Fitting a nanobody to a cupin's mixed surface

How can a binder cover greasy side chains without stranding the charges beside them? That was the problem posed by a cupin type-2 domain-containing protein from unclassified Candidatus Rokubacteria. The site mixed valine and leucine with histidine, aspartate, arginine and lysine, spread over strands and loops.

The target sequence: MKGVDIKVMSTIELAPDMPGHQLRIRTITFEPGGKVGVHSHKDRPAFAYIREGMLTELRDGGYVKQYKPGDVLTESRDVTHSAENRGKSKLVIVGVDVIKKP

The starting nanobody: QVQLQESGGGLVQAGSSLRLACAATGSSISGMAVGWYRQAPGKQRGMVAIIAYDGGTMYADSVKGRFTISRDNAKNTVYLQMNSLKPEDTATYYCHAENSDPDIIYEEDEDYWGQGTQVTVSS

Computed backbone of the complex, before any changes:
């Protein structure tokens, strides 16, 4: 990841119903030109809420979509994508995901 | 440190196939996103295909259905099968590897490029 800062805000243990898993909320900040490379959500379903700035999402087959403040990016288990800040100001995302604990 | 070496390029007729390989040495690329980019003279380098560490794939629209990216982690190698080649596929093809796990904050943002292999497709 280049030009991206991540702060874990909080977690919820999902035991006993989903042992070894947590629900996590993070703030993810992209500087102008910041990017997260191609990754899959197969094992990490997520939502990304755009709080500030504009997100550019890239998916298979030349798919490109812009997200503005108030929009939600749904990152289902079949999603493989990359994300970047093509704008001139910072991009702030609130991310919520289900993770398997290390 | 990872070193990437591309192979499999050449001069072929339109409609032919080629298979590119990107072999890595130094460290494993199994946890990395590995992709192919191409650059024709006078143009910017553009994404062709990327395979994530867990096998998810992304293709440029212009190659989807014709090109297939795959990885063999036991051989520390990524392949690009290029079918139905067209003159517009003519370019230098570069392998790229990077850490892309959004759960890891890397103290150093490391990515690696190969030297490139030429693919020329004649009419």
């Amino acid at each position: 990841m280049k030009g991206v800062d991540i702060k874990v805000m909080s977690t919820i243990e999902l035991a006993p119903d989903m042992p070894g898993h947590q629900l996590r909320i993070r703030t993810i900040t992209f500087e102008p030109g910041g990017k997260v490379g191609v990754h899959s959500h197969k094992d990490r379903p997520a939502f990304a809420y755009i709080r500030e700035g504009m997100l550019t999402e890239l998916r298979d087959g030349g798919y490109v979509k812009q997200y503005k403040p108030g929009d939600v990016l749904t990152e289902s288990r079949d999603v493989t994508h990359s994300a970047e800040n093509r704008g001139k100001s910072k991009l702030v995302i609130v991310g919520v995901d289900v993770i398997k604990k290390p | 440190q990872v070193q990437l070496q591309e192979s499999g390029g050449g001069l072929v007729q339109a409609g032919s196939s080629l298979r590119l390989a990107c072999a890595a040495t130094g460290s494993s690329i199994s946890g990395m996103a590995v992709g192919w980019y191409r650059q024709a003279p006078g143009k910017q380098r553009g994404m062709v295909a990327i395979i994530a560490y867990d096998g998810g794939t992304m293709y440029a629209d212009s190659v989807k259905g014709r090109f297939t990216i795959s990885r063999d982690n036991a051989k520390n190698t990524v392949y690009l099968q290029m079918n139905s080649l067209k003159p517009e596929d003519t370019a230098t093809y570069y392998c790229h590897a990077e850490n892309s796990d959004p759960d890891i904050i890397y103290e150093e943002d490391e990515d690696y490029w190969g030297q490139g292999t030429q693919v020329t497709v004649s009419s």

Residues are numbered sequentially along each chain, not by an antibody scheme. Every structure was computed, and every change in binding reflects how a model judged the predicted interface, with nothing measured. A script chose the edits, applying each set to the current lead, initially the starting nanobody. Edited residues always belong to the binder.

1. Met58Gln came with Ile104Leu. Met58, in CDR2, had packed against the target's Val38, Leu58, Arg59, Asp60 and His81, while Ile104, in CDR3, grazed its Met1. When introduced, the pair was predicted to impair binding severely. No reliable pose emerged. Polar glutamine may have been a poor substitute for methionine against valine and leucine, though Leu104 could have contributed.

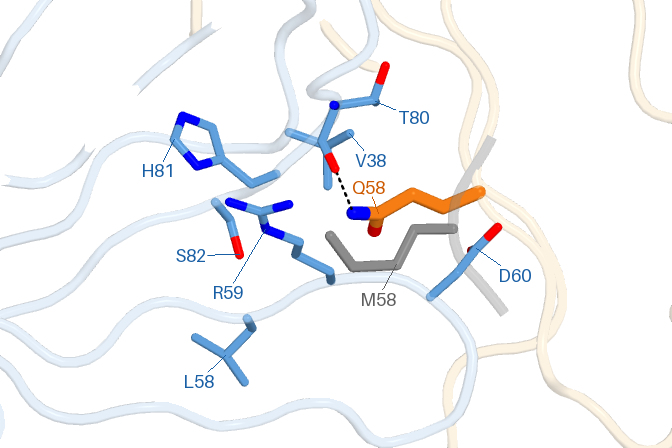
Met58Gln near the target's Val38, Leu58 and His81, with the old side chain gray, the new one orange and target residues blue. In every panel, a dashed line is a polar contact in that particular model; the text goes by what most predictions agree on, which may be fewer bonds.

2. This design combined Gly56Phe, Tyr59Ala, Ser100Gln and Tyr106Leu. Gly56 and Tyr106 had brushed the target's Thr80 and Met1, respectively. Tyr59's backbone hydrogen-bonded to target Asp60 and Gly61, and Ser100 rested on Gly37 while bonding to Val38's backbone. Relative to the current lead, the predicted association weakened sharply. The model could not place the binder convincingly, and no single edit could be blamed.

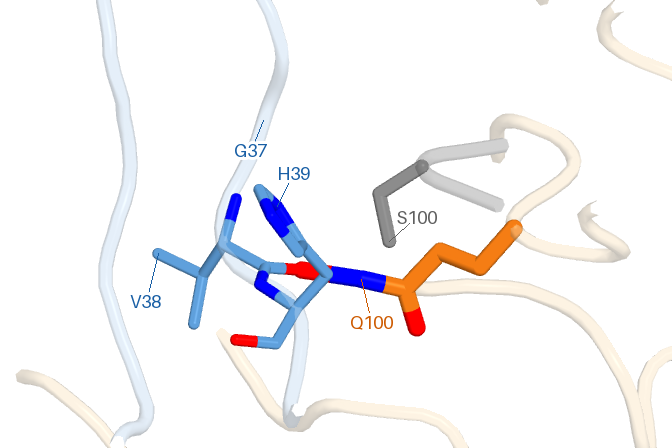
Ser100Gln beside the target's Gly37, Val38 and His39.

3. Next came Asp54Ser, Tyr59Asn, Asp103Leu and Ile105Ala. Asp54 had hydrogen-bonded to the target's Ser40, Tyr59 held its backbone bonds, Asp103 formed salt bridges with Arg24 and Arg26, and Ile105 skimmed Ile6. After these edits, the binder was expected to bind about as before, so the lead stayed. Ser54 and Asn59 preserved the hydrogen bonds, Ala105 lost touch, and Leu103 packed on target Arg44 and Ile99. That packing, plus relief from repulsion by the target's Asp97, may have offset the lost bridges.

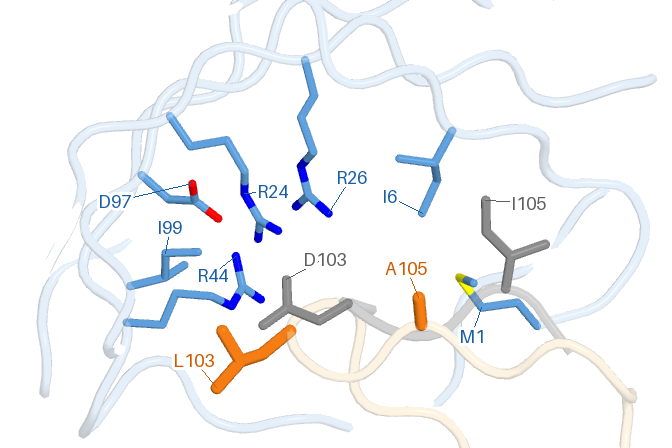
Asp103Leu and Ile105Ala with the target's Ile6, Arg24, Arg26, Arg44, Asp97 and Ile99.

4. Met58Ser and Ile105Gly shortened the side chains lying against the target's Val38 and Leu58 and near its Ile6. From what the model said, they likely diminished binding greatly. No trustworthy pose remained. Serine probably could not replace methionine's packing, although glycine may also have loosened CDR3.

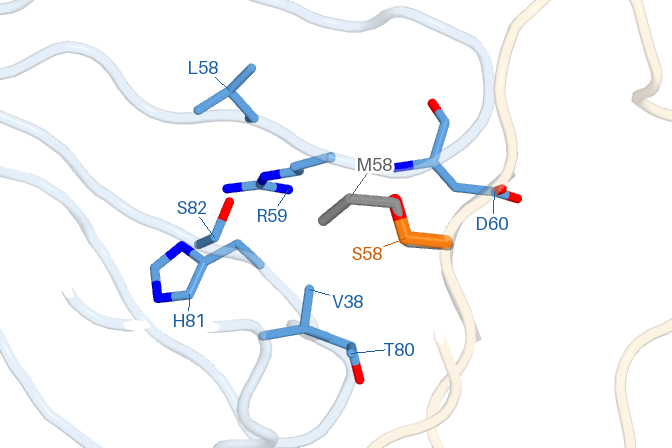
Met58Ser facing the target's Val38, Leu58 and His81.

5. Asp54Glu lengthened the residue bonded to the target's Ser40, and Pro102Ile replaced a proline that packed on His39 and bonded through its backbone to Arg26. In this binder, the edits improved predicted binding, and both were carried into a new lead. Glu54 packed on target His39 and Ser40, hydrogen-bonded to Ser40's backbone and used its own backbone to bond with Lys42. Ile102 kept the Arg26 bond and packed on Met1, Val36 and Arg44. Longer reach or added nonpolar contact could explain the gain.

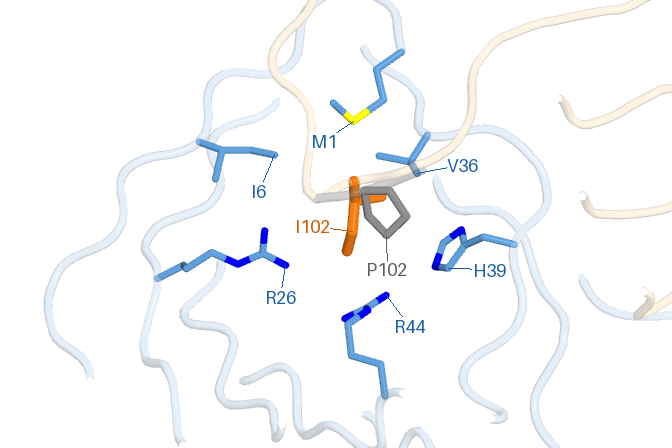
Pro102Ile among the target's Met1, Arg26, Val36, His39 and Arg44.

6. Tyr59Phe removed a hydroxyl from the residue bonded to the target's Asp60 and Gly61, while Asp109Glu extended one resting on Lys2. Compared with the current lead, the modelled association barely changed, and neither edit was kept. All those contacts survived. Position 59 bonded through its backbone, which probably made the hydroxyl dispensable.

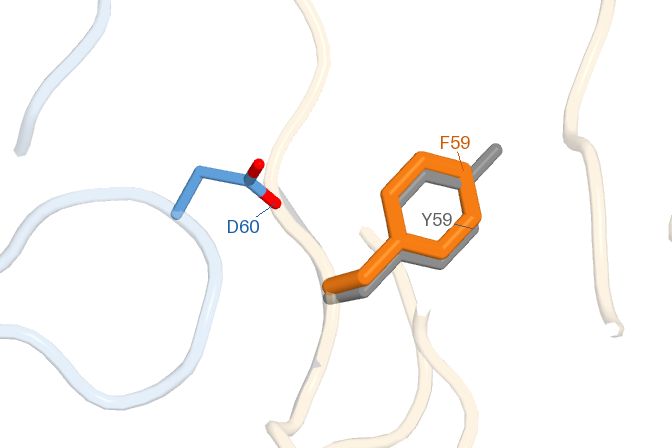
Tyr59Phe next to the target's Asp60.

7. Gly31Asn and Met32Leu in CDR1 joined Glu108Lys and Asp111Glu in CDR3. Only Asp111 had steadily touched the target, through a salt bridge to Lys2. Afterwards the binder was predicted to bind tighter, and this design became the current lead. Glu111 kept the bridge and the other new residues stayed out of contact, while binder Glu54 and Asp109 stopped packing on target His39 and Lys2. The contacts did not explain the improvement.

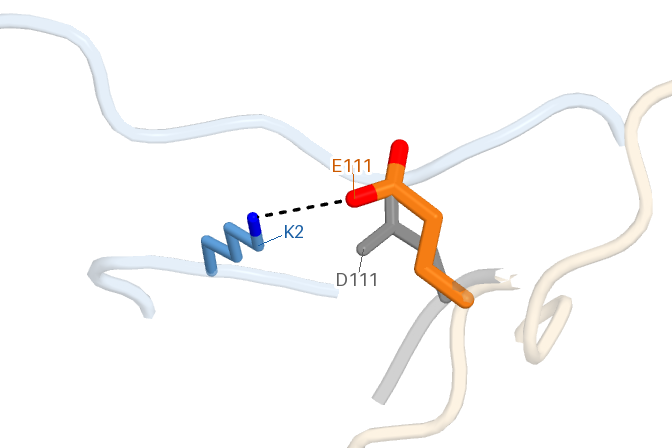
Asp111Glu with the target's Lys2.

8. Tyr59Phe returned, at the backbone link to the target's Asp60 and Gly61, alongside Ile105Leu, where isoleucine now packed on Ile6. According to the model, these edits likely had little effect on binding, and the lead stood. Phe59 retained its bonds. Leu105 lost Ile6 while binder Ile102 picked up target Met1, perhaps an even trade.

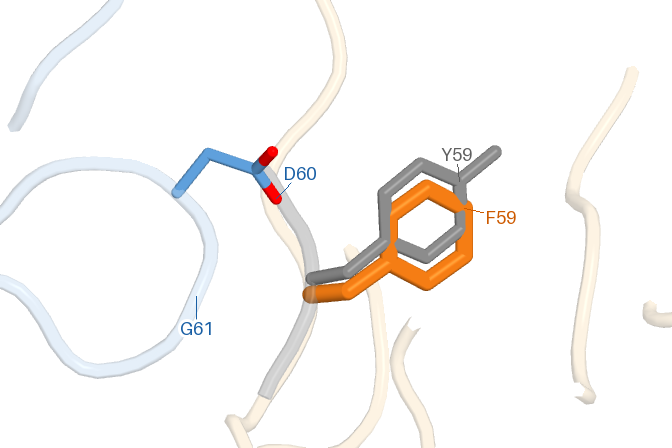
Tyr59Phe beside the target's Asp60 and Gly61.

9. Ile102Thr and Ile105Pro replaced isoleucines that, in the current lead, grazed the target's Arg44 and packed on its Ile6. Once introduced, they left predicted binding essentially unchanged and were not adopted. Thr102 hydrogen-bonded to target Arg26 and packed on Val36, while Pro105 made no lasting contact. Position 102 apparently did not need to be hydrophobic.

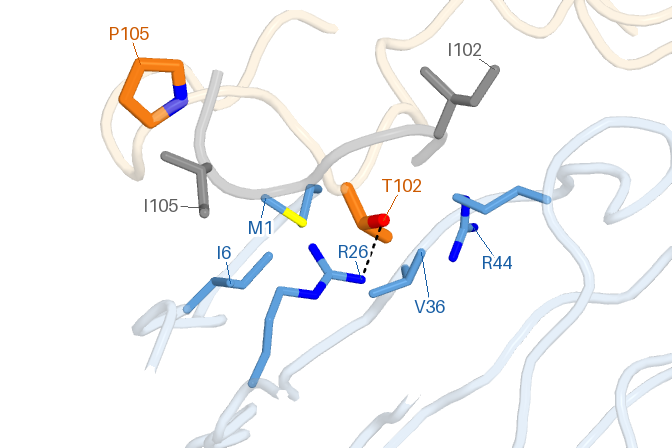
Ile102Thr and Ile105Pro near the target's Ile6, Arg26 and Val36, with the old binder overlaid on the new pose.

10. Ser100Phe, Ile102Asp, Ile105Leu and Glu107Ala all altered CDR3. Ser100 had lightly touched the target's Val38 and His39, Ile102 grazed Arg44, Ile105 packed on Ile6, and Glu107 had no steady partner. Against the current lead, the computed association was about the same, so nothing was kept. Phe100 packed on target Met1, Lys2 and Lys35, with backbone bonds to Met1 and Gly37. Asp102 formed salt bridges with Arg26 and Arg44, and Leu105 brushed Arg24. Exposed salt bridges often barely repay the cost of shedding water, which may have applied here.

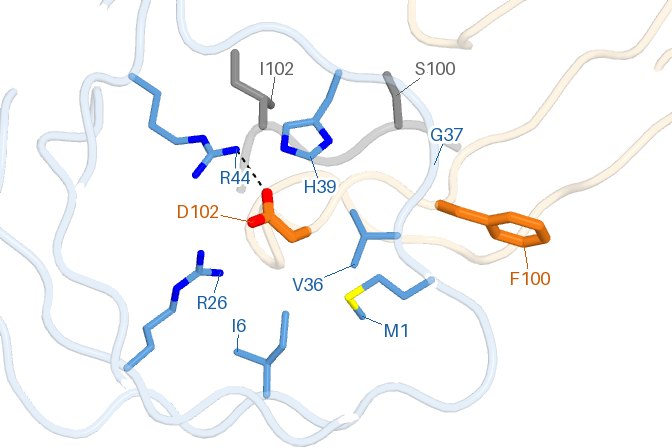
Ile102Asp and Ser100Phe near the target's Met1, Arg26, Gly37 and Arg44, with the old binder overlaid on the new pose.

11. This design carried Leu32Tyr, Gly56Ala, Ile102Pro and Glu107Asp. Gly56 had skimmed the target's Ser40 and Thr80, Ile102 its Arg44, and the others had no steady contacts. After the edits, the binder was expected to bind far more loosely. Ala56 packed on target Thr80, and Pro102 on His39 and Arg44, but binder Ala52 lost His39 and Glu54 lost its Lys42 bond. Even a methyl at 56 may have displaced CDR2, though the other edits clouded that reading.

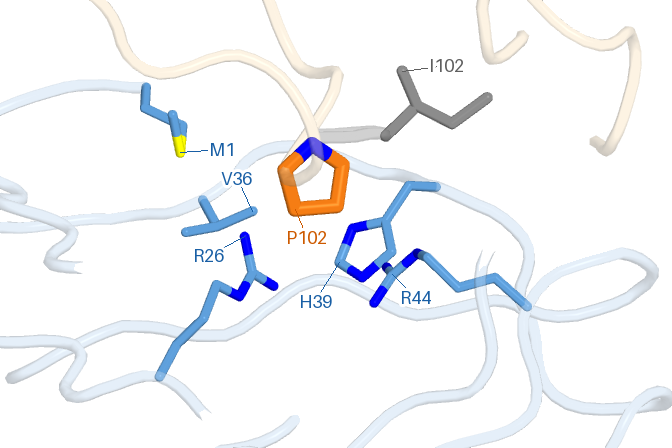
Ile102Pro near the target's Arg26, His39 and Arg44, with the old binder overlaid on the new pose.

12. Gly56Phe, Tyr59Pro, Glu107Asp and Asp109Val followed. Gly56 had sat by the target's Ser40 and Thr80, Tyr59 bonded to Asp60 and Gly61, Glu107 was free, and Asp109 brushed Met1. By the model's account, the set likely reduced binding drastically. The pose became uncertain. Phenylalanine may have crowded the interface, and proline, lacking an amide hydrogen, could have broken a backbone bond.

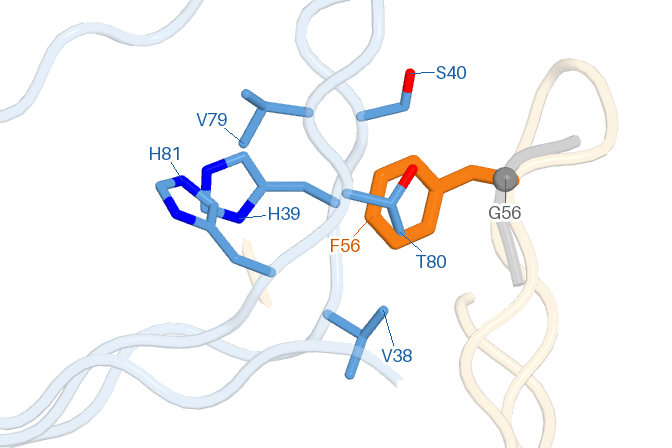
Gly56Phe near the target's Ser40 and Thr80, overlaid on the earlier design's pose.

13. Met58Glu came with Asn99Leu, Asp109Tyr and Glu111Asp. Met58 had covered the target's Val38 and Leu58, Asn99 and Asp109 grazed Met1, and Glu111 paired with Lys2. Introduced together, they were predicted to impair binding badly. No dependable pose was found. A carboxylate at 58, against nonpolar residues and near target Asp60, was a plausible cause.

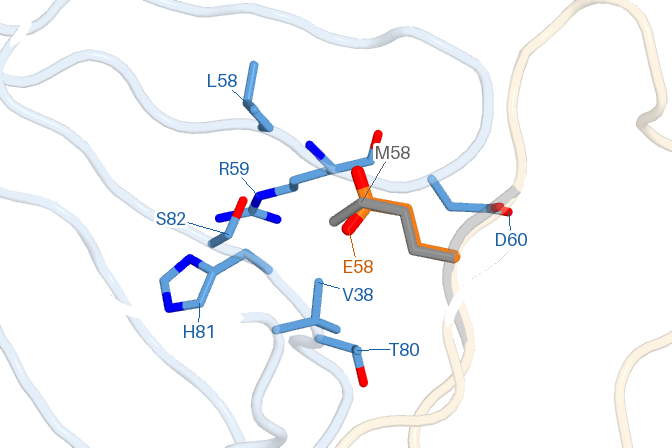
Met58Glu near the target's Val38, Leu58 and Asp60, overlaid on the earlier design's pose.

14. Here the edits were Glu54Met, Gly56Val, Ile104Leu and Asp109Gly. Glu54 had bonded to the target's Ser40 and Lys42, Gly56 lay near Thr80, and Ile104 and Asp109 just reached Met1. Relative to the current lead, the modelled association was much weaker. The binder's placement was unresolved. Losing a hydrogen-bonding side chain at 54 or adding a branched one at 56 could each have hurt.

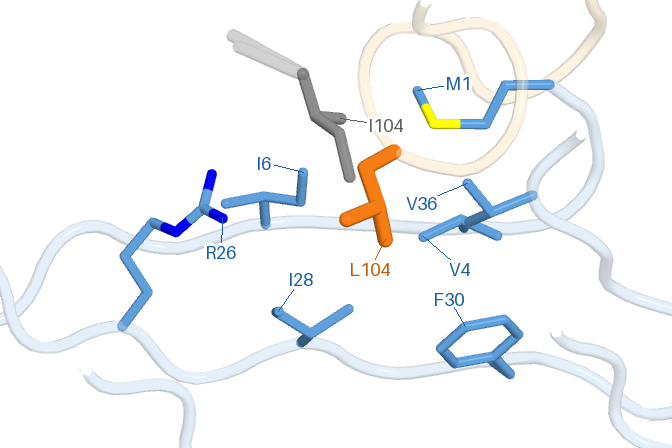
Ile104Leu near the target's Met1, Val4 and Ile6, overlaid on the earlier design's pose.

15. Gly56Leu and Asp109Glu changed residues lightly touching the target's Ser40 and Thr80, and its Met1, respectively. After this pair, the binder was predicted to bind much more loosely. No credible pose appeared. Because the previous lead had tolerated Asp109Glu in design 6, suspicion fell on Leu56. Glycine takes little room and allows unusual backbone angles, and either property might have mattered.

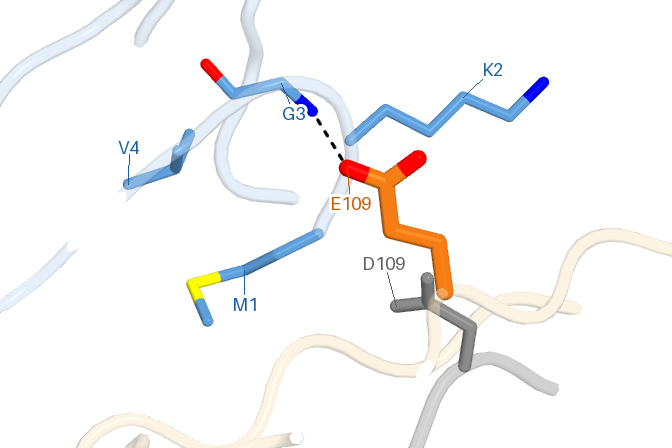
Asp109Glu beside the target's Met1 and Lys2.

16. Gly56Met, Thr57Ile and Met58Phe rewrote a stretch of CDR2, accompanied by Asp109Ser. Gly56 and Thr57 had bordered the target's Thr80, Met58 packed between Val38 and His81, and Asp109 skimmed Met1. The model suggested that binding likely diminished steeply. It offered no firm pose. A rigid ring may not fit where flexible methionine did, but the loss of Gly56 could have been enough.

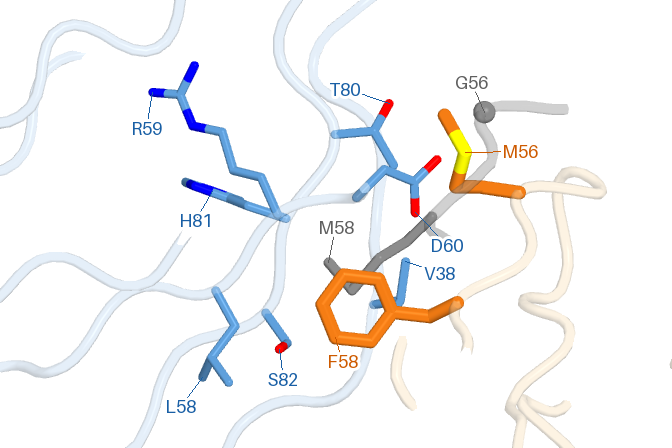
Met58Phe and Gly56Met near the target's Val38, Leu58, Thr80 and His81.

17. This design combined Glu54Thr, Gly56Leu, Ile102Glu and Ile104Tyr. Glu54 had held the target's Ser40 and Lys42, while Gly56, Ile102 and Ile104 brushed Thr80, Arg44 and Met1, respectively. In this binder, the edits greatly impaired predicted binding. The pose was again unreliable. Since an acid at 102 had been tolerated before, Leu56 seemed a likelier cause, with the other edits not excluded.

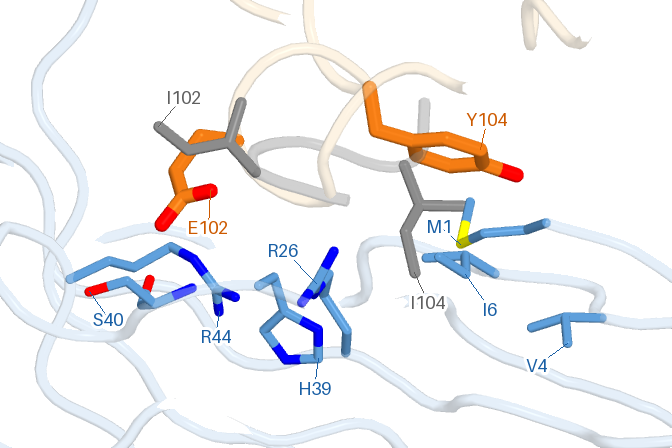
Ile102Glu and Ile104Tyr near the target's Met1, Arg26 and Arg44.

18. Ala33Tyr enlarged a CDR1 residue grazing the target's Val38, and Met58Asp replaced the methionine packed on that same valine. Compared with the current lead, the computed association weakened markedly. No convincing complex formed in the model. Aspartate probably sacrificed packing and placed charge near target Asp60, while tyrosine may have crowded Val38.

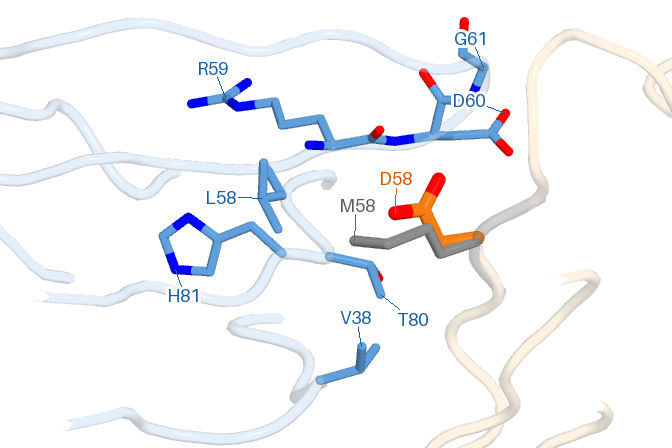
Met58Asp near the target's Val38, Leu58 and Asp60, overlaid on the earlier design's pose.

Design 7 was the best overall, carrying Gly31Asn, Met32Leu, Asp54Glu, Pro102Ile, Glu108Lys and Asp111Glu. It was predicted to bind far better than the start, though its modelled interface was only moderately confident.

Its sequence: QVQLQESGGGLVQAGSSLRLACAATGSSISNLAVGWYRQAPGKQRGMVAIIAYEGGTMYADSVKGRFTISRDNAKNTVYLQMNSLKPEDTATYYCHAENSDIDIIYEKDEEYWGQGTQVTVSS

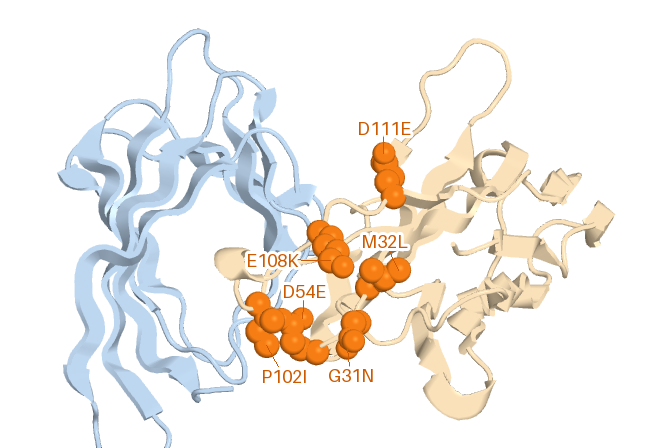
The final complex, with the target pale blue, the binder pale orange and side chains differing from the start as orange spheres.

The predictions favored an interface centred on CDR2. Binder Ile50, Ala52 and Met58 covered target Val38, with flexible, nonpolar Met58 also reaching Leu58 and His81. Position 54 suited a hydrogen-bonding side chain facing Ser40, glutamate in the best design. Position 59 accepted tyrosine, phenylalanine or asparagine, each preserving the backbone bonds to Asp60 and Gly61. From the framework, Lys64 paired with target Asp60 and Asp61 packed on Gly61.

CDR3 was more permissive. The best design placed acids at 103 and 111 opposite the target's Arg24 and Lys2, but positions 102, 103 and 105 accepted quite different side chains, and extra contacts did not guarantee better predicted binding. Above all, the predictions favored keeping Gly56 and Met58 and avoiding bulk at 56 or polarity at 58. Every design that replaced either fared far worse, although neither was ever edited alone.